Editing a nanobody against an Enterococcus SseB domain protein

The target is an enhanced serine sensitivity protein SseB C-terminal domain-containing protein from Enterococcus, possibly a single domain of it.

Target sequence: MSIGIPREYPEFFVDKCKKIFKKETKINKAFLLQMVRKNLQKSYLLVIDSKDEDQILPYVSISNKVQKYLGKEDILDIISLNSDFGRNVTKEYNPFYEK

Starting nanobody: EVQLVESGGGLVQPGGSLRLSCAASGRTFRMRKVGWFRQAPGQEREFVALIHLTLDFTDYSDSAKGRFTISRDNAKNTVYLQMNSLKPEDTGVYFCAALVTTPRSEVYWGQGTQVTVSS

Predicted complex (target, then binder):
Amino acid sequence: MSIGIPREYPEFFVDKCKKIFKKETKINKAFLLQMVRKNLQKSYLLVIDSKDEDQILPYVSISNKVQKYLGKEDILDIISLNSDFGRNVTKEYNPFYEK
Amino acid sequence: EVQLVESGGGLVQPGGSLRLSCAASGRTFRMRKVGWFRQAPGQEREFVALIHLTLDFTDYSDSAKGRFTISRDNAKNTVYLQMNSLKPEDTGVYFCAALVTTPRSEVYWGQGTQVTVSS
């Protein structure tokens, strides 16, 4: 499994995310990465610093607001920056959104 | 399209243990995350634990860390919550929830299982 900046960076999606997140007072920071698994499956990885609600419910709302700005076959995984995994995968990168 | 059934709740004394099960059926191949939530009467539902099925990592609320362990058995399509060192404040209805994605993110909830911690 490898994780890094998307080779084909989805600028339109990121621009929409910035506008949406500016209205969402709970989101402090966001990173966009792409994960490529051993079987070559790809997914976008959105890592979010958000207040107290990182696990399922708040990310469903965010996902449904933003996933439509990706292709129909694009997979989006959203995880917390406040997890060991989230901190590890983002430490070499800059956020695309910061409050 | 995904159905979840919780089991394993019950009455236990403080300091005791319970293992909750969340059995999934239906189109389980779409599931990305499974979480456990709990709700006491008159309170909002709160996060307990999460397992990310494809990234294979777990996350816990502060109140659960060190006492609870979320795990899975893929052969049985079942996610477990092992709860140790139970306290009266752990009392509530425990729900599992599954996030599916693509083409649309949806959450499927179980009916809940009661956990009561009382002397």
């Amino acid at each position: 499994m490898s994780i890094g900046i998307p080779r084909e960076y989805p600028e339109f999606f990121v621009d929409k995310c910035k506008k949406i997140f500016k209205k969402e007072t709970k989101i402090n920071k966001a990173f966009l990465l792409q994960m490529v698994r051993k079987n070559l499956q790809k997914s976008y990885l959105l890592v979010i610093d958000s207040k107290d609600e990182d696990q399922i419910l708040p990310y469903v709302s965010i996902s449904n607001k933003v996933q439509k700005y990706l292709g129909k076959e694009d997979i989006l995984d959203i995880i917390s920056l406040n997890s060991d995994f989230g901190r590890n995968v983002t430490k070499e990168y800059n956020p695309f959104y910061e409050k | 399209e995904v159905q979840l059934v919780e089991s394993g709740g019950g009455l236990v004394q403080p300091g005791g243990s319970l293992r909750l099960s969340c059995a999934a059926s239906g189109r389980t191949f779409r599931m990305r995350k499974v979480g456990w939530f709990r709700q006491a009467p008159g309170q909002e539902r709160e996060f307990v634990a999460l397992i990310h099925l494809t990234l294979d990592f777990t996350d816990y609320s502060d109140s659960a860390k060190g006492r609870f362990t979320i795990s899975r058995d893929n052969a049985k399509n079942t996610v477990y919550l092992q709860m140790n060192s139970l306290k009266p404040e752990d009392t509530g209805v425990y729900f599992c929830a599954a996030l599916v994605t693509t083409p649309r993110s949806e959450v499927y909830w179980g009916q809940g299982t009661q956990v009561t911690v009382s002397s």

The target's site spans a helical surface (Ile56, Tyr59, Val60, Ser63, Asn64), strands (Met35, Arg37, Asp77, Ile78, Ile79) and nearby residues such as Gln55 and Phe85. Numbering is sequential along each chain and follows no antibody scheme. All structures here, and every gain, loss or lack of change in affinity, are computed rather than measured. The starting nanobody is the current lead until a design improves on it.

1. What happens with arginine in place of Gly35 and glycine in place of Thr102?

Prediction: Expected affinity decreases sharply. Originally, Gly35 in CDR1 only grazes target Ile56, and Thr102 in CDR3 grazes target Gln67 and Lys72. The edited nanobody cannot be placed reliably, so contacts offer no explanation. Neither edit is kept.

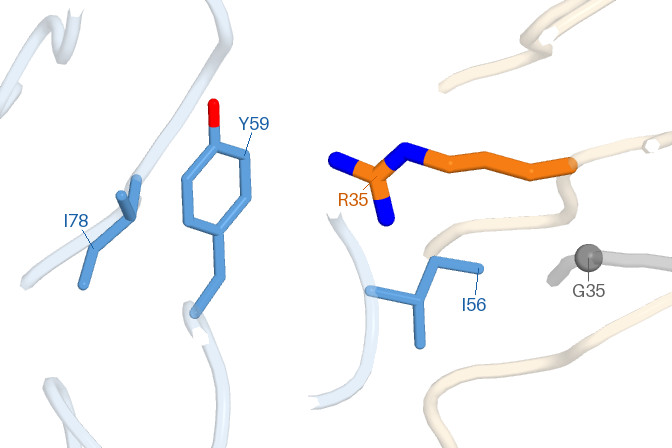
Arginine in place of Gly35 near target Ile56, Tyr59 and Ile78, with the old residue gray, the new one orange and the target's residues blue. Only one of the repeated predictions is pictured each time, with dashes for its possible hydrogen bonds; the text counts only contacts that most of the models share.

2. What about glycine in place of Leu55 and phenylalanine in place of Asp59?

Prediction: This CDR2 pair is expected to reduce affinity greatly and is dropped. Leu55 rests against target Met35 and Phe85, while Asp59 hydrogen-bonds to target Gln55. Removing either interaction could be costly, but the new binding geometry is uncertain.

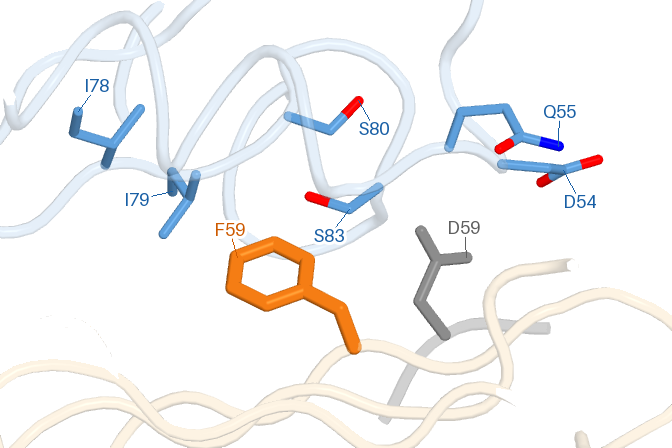
Phenylalanine in place of Asp59, near target Gln55, Ile79 and Ser83.

3. What follows from methionine in place of Thr54 and proline in place of Ser105?

Prediction: Modelled affinity is about the same, and the current lead stays. Thr54 in CDR2 hardly reaches the target, whereas methionine lies against target Arg37 and makes a backbone hydrogen bond to it. In CDR3, proline keeps serine's contact with target Val60 but trades hydrogen bonds to Ser63 and Asn64 for packing. Gains and losses may cancel.

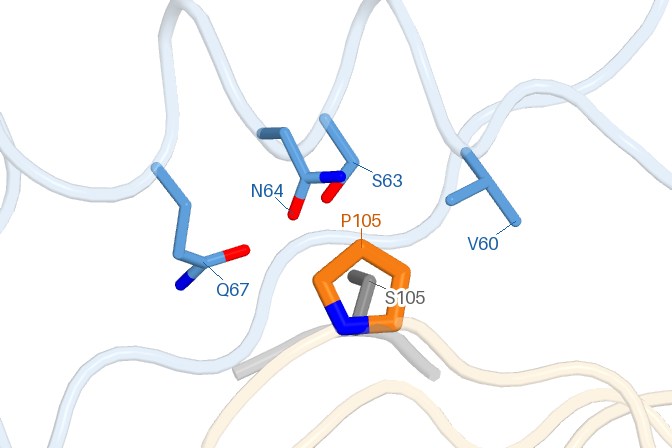
Proline in place of Ser105, near target Val60, Ser63 and Asn64.

4. How does the design fare with tyrosine in place of Gly35 and valine in place of Leu99?

Prediction: Predicted affinity increases, making this the current lead. Where glycine offers almost nothing, tyrosine packs against target Ile56 and hydrogen-bonds to the Gln55 backbone. Its ring and hydroxyl plausibly suit a nonpolar side chain beside exposed backbone. Binder residue 99 shifts from target Val60 to Ile56, which binder Trp109 also reaches, while contacts with target Leu57 disappear. Neither edit can be credited alone.

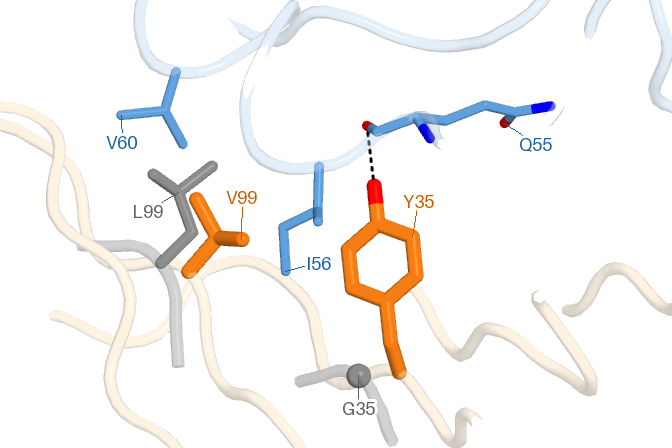
Valine in place of Leu99 and tyrosine in place of Gly35, with target Gln55, Ile56 and Val60.

5. What comes of arginine in place of Thr54 and methionine in place of Val99?

Prediction: The pair is expected to enhance affinity, and both edits carry forward. Arginine retains the backbone hydrogen bond that threonine now makes to target Arg37, adds hydrogen bonds to Gln41 and Ser43, and lies along Ile75 and Asp77. It also takes over the Asp77 salt bridge from binder Arg32. These contacts may outweigh the like charge of target Arg37 nearby. The longer, flexible methionine reaches target Tyr59 and Val60 instead of Ile56.

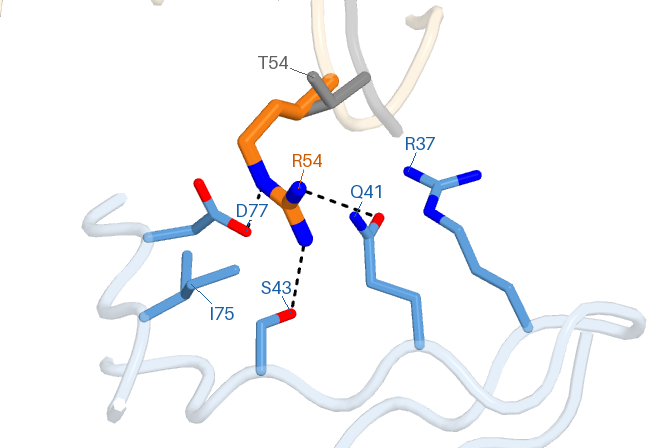
Arginine in place of Thr54, with target Arg37, Gln41, Ser43, Ile75 and Asp77.

6. What does alanine in place of Val107 do?

Prediction: Predicted affinity increases, and this design becomes the current lead. Either side chain at this CDR3 position touches target Ile56, but with alanine, binder Met99 reaches Ile56 too. The smaller residue may leave its neighbours room to settle.

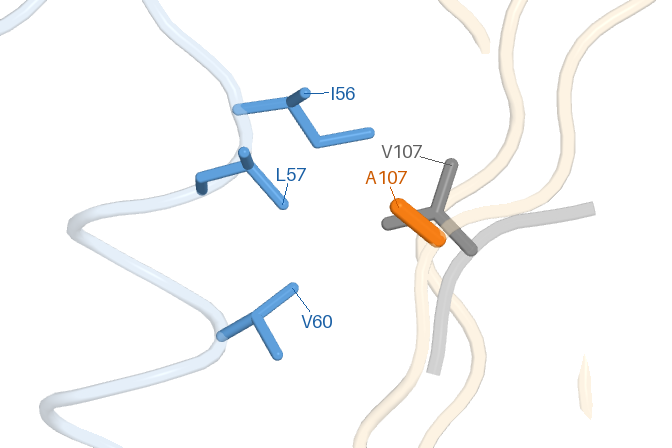
Alanine in place of Val107, near target Ile56, Leu57 and Val60.

7. What about glycine in place of Tyr35 and alanine in place of Ser105?

Prediction: Little change in affinity is expected, so the current lead stays. Glycine gives up most contact with target Ile56, while binder Lys33 gains contacts with Ile56 and the Gln55 backbone, perhaps compensating. Alanine loses the hydrogen bond to target Ser63 but preserves the Val60 packing and the backbone bond to Asn64.

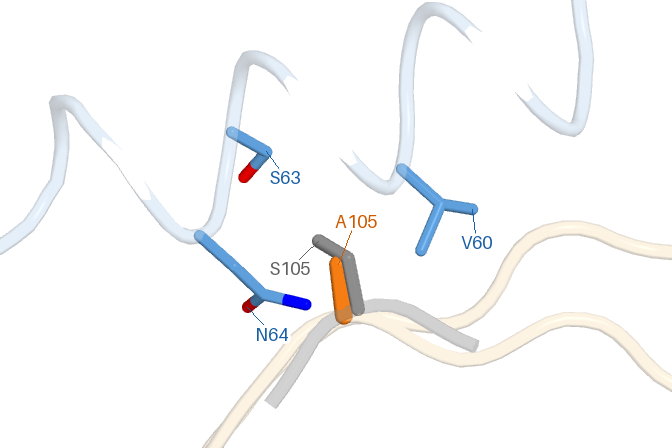
Alanine in place of Ser105, beside target Val60, Ser63 and Asn64.

8. What happens with threonine in place of Phe57 and glycine in place of Ser105?

Prediction: Predicted affinity decreases steeply, and both edits are discarded. Threonine removes the ring that covers target Ile79 and Phe85, and glycine removes the side chain that meets target Val60 and Ser63. Either loss could matter, though no dependable model of the complex emerges.

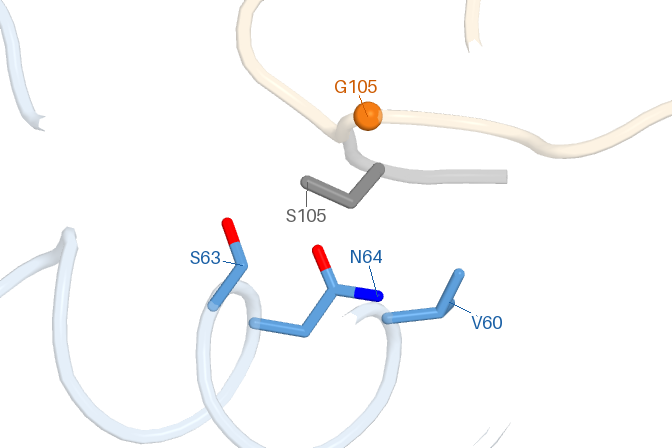
Glycine in place of Ser105, overlaid on the earlier design's pose, with target Val60, Ser63 and Asn64.

9. How does aspartate in place of Tyr35 fare?

Prediction: It is expected to reduce affinity and is not kept. Aspartate still touches target Ile56, but binder Ala107 no longer does, and binder Lys33 loses its hydrogen bond to the target's Ile78 backbone. A charge probably sits poorly against nonpolar isoleucine.

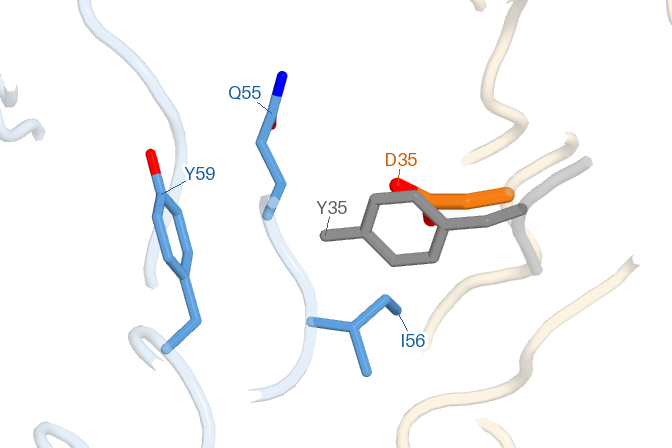
Aspartate in place of Tyr35, near target Gln55, Ile56 and Tyr59.

10. What does lysine in place of Tyr35 do?

Prediction: Computed affinity decreases greatly, so tyrosine stays. Lysine keeps the contact with target Ile56 and hydrogen-bonds to the Gln55 backbone. However, binder Met99 loses target Ile56 and Tyr59, and binder Ala107 also loses Ile56. Charge of either sign appears to disturb this hydrophobic cluster.

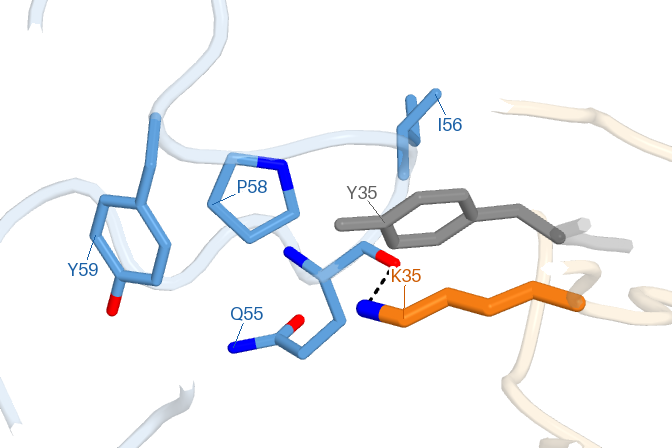
Lysine in place of Tyr35, near target Gln55, Ile56, Pro58 and Tyr59.

11. What follows from leucine in place of Tyr35 and proline in place of Leu55?

Prediction: A large decrease in affinity is expected, and the pair is dropped. In the current lead, Tyr35 meets target Ile56, and Leu55 meets target Met35 and Asp77. Proline might distort CDR2, but the new complex is too uncertain to show a cause.

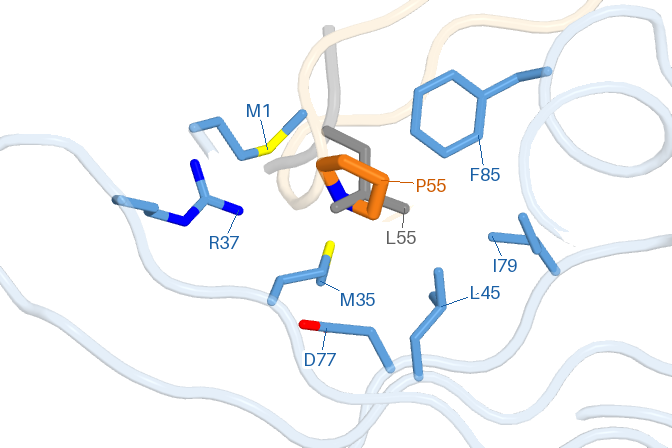
Proline in place of Leu55, near target Met35, Asp77, Ile79 and Phe85.

12. What comes of histidine in place of Lys33 and phenylalanine in place of Met99?

Prediction: Predicted affinity decreases, and neither edit is kept. Histidine preserves the hydrogen bond to the target's Ile78 backbone. Phenylalanine retains target Tyr59 and Val60 but misses Ile56, so a rigid ring may fit less well than methionine.

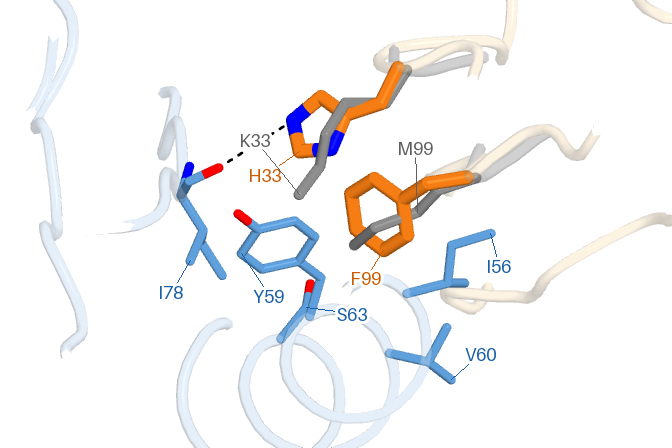
Phenylalanine in place of Met99 and histidine in place of Lys33, with target Ile56, Tyr59, Val60 and Ile78.

13. What about leucine in place of Arg54?

Prediction: This edit is expected to reduce affinity sharply, so arginine stays. Leucine merely brushes target Arg37, forfeiting the Asp77 salt bridge, the hydrogen bonds to Ser43 and Arg37, and the Ile75 packing. A new hydrogen bond from binder His52 to target Asp77 apparently cannot compensate. This spot seems to want a long, positive side chain.

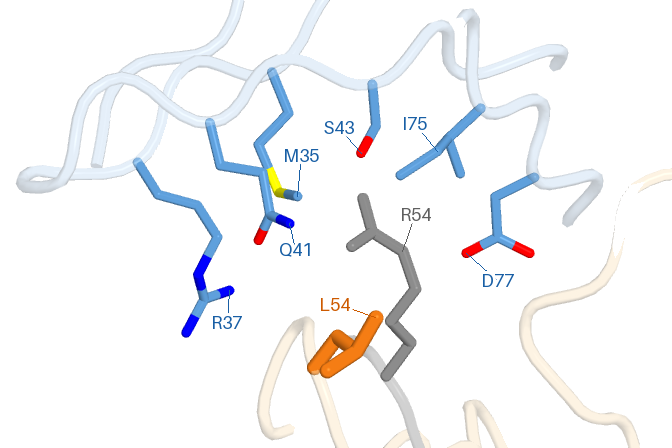
Leucine in place of Arg54, near target Arg37, Ser43, Ile75 and Asp77.

14. What happens with glycine in place of Asp59 and leucine in place of Ala98?

Prediction: Modelled affinity decreases greatly, and the current lead stands. Glycine loses aspartate's contact with target Ser83, while binder residue 98 only skims target Ile56 before and after. These small contact changes do not explain so large a drop.

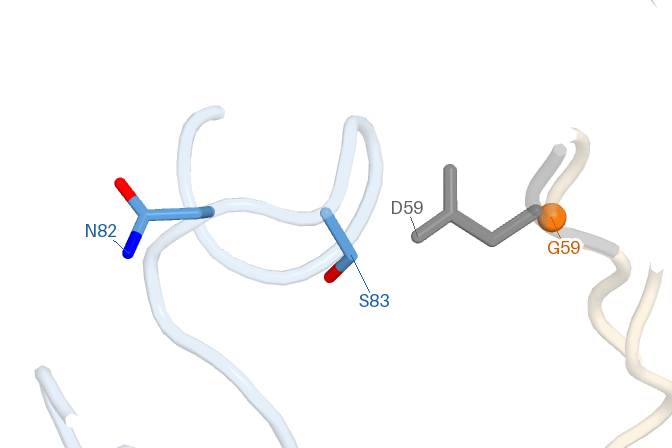
Glycine in place of Asp59, near target Asn82 and Ser83.

15. How does the design fare with asparagine in place of Asp59 and arginine in place of Ala107?

Prediction: The edits are expected to reduce affinity greatly and are discarded. Asparagine retains little of the contact with target Ser83. Arginine reaches target Leu57 as well as Ile56, but binder Trp109 loses Ile56, suggesting crowding by the bulky, charged side chain.

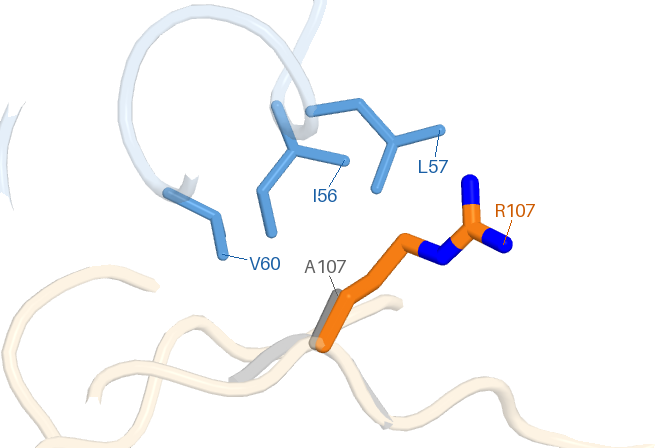
Arginine in place of Ala107, near target Ile56, Leu57 and Val60.

16. What follows from methionine in place of Lys33 and asparagine in place of His52?

Prediction: Predicted affinity decreases steeply, and neither edit carries forward. Methionine cannot donate lysine's hydrogen bond to the target's Ile78 backbone. Asparagine swaps histidine's packing against target Asp77 for a hydrogen bond, while binder Arg54 loses its Asp77 packing and its bond to target Ser43. The polar network probably suffers overall.

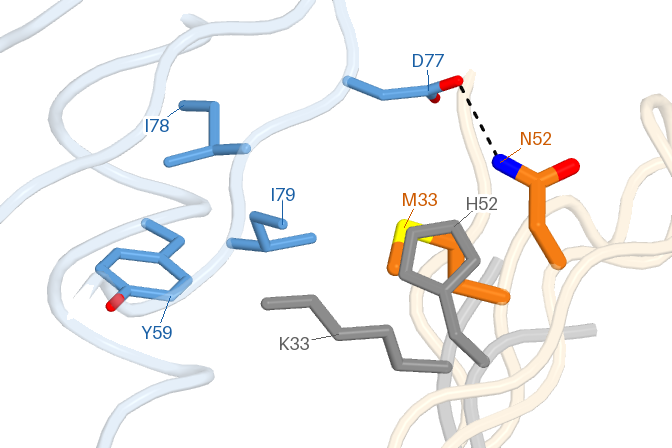
Methionine in place of Lys33 and asparagine in place of His52, with target Asp77, Ile78 and Ile79.

17. What comes of asparagine in place of Tyr35 and leucine in place of Phe57?

Prediction: Expected affinity decreases, and the pair is dropped. Asparagine still touches target Ile56, while leucine keeps target Phe85 but loses Ile79. As with aspartate at position 35, binder Lys33 and Ala107 lose their contacts, so either edit could contribute.

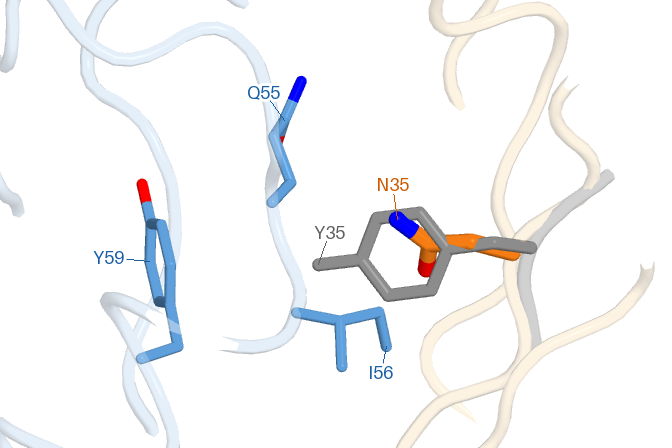
Asparagine in place of Tyr35, near target Gln55, Ile56 and Tyr59.

The best overall is design 6, with tyrosine in place of Gly35, arginine in place of Thr54, methionine in place of Leu99 and alanine in place of Val107. Its interface is modelled with confidence, and its predicted affinity is far above that of the starting nanobody.

Final sequence: EVQLVESGGGLVQPGGSLRLSCAASGRTFRMRKVYWFRQAPGQEREFVALIHLRLDFTDYSDSAKGRFTISRDNAKNTVYLQMNSLKPEDTGVYFCAAMVTTPRSEAYWGQGTQVTVSS

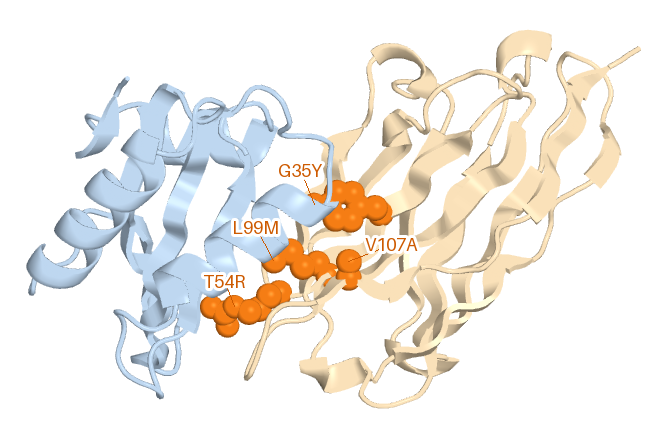
The final complex, with the target pale blue, the binder pale orange and side chains that differ from the start as orange spheres.

What does this target want from a binder? Around target Ile56, Tyr59 and Val60, the predictions favor uncharged packing from flexible Met99, small Ala107, Trp109 and Tyr35. Binder Ser105 adds contacts along the helix, although alanine there together with glycine at 35 is tolerated. On the strands, they favor long, positive Arg54 at target Asp77 with His52 alongside, a hydrogen-bond donor at binder position 33 for the Ile78 backbone, and hydrophobic Leu55 and Phe57 over target Met35, Ile79 and Phe85.

The clearest things to avoid in the binder are charge at 35 and leucine at 54. On evidence from paired edits only, the predictions also disfavor replacing Asp59, shrinking Phe57, and placing glycine or proline at 55, methionine at 33, phenylalanine at 99 or arginine at 107.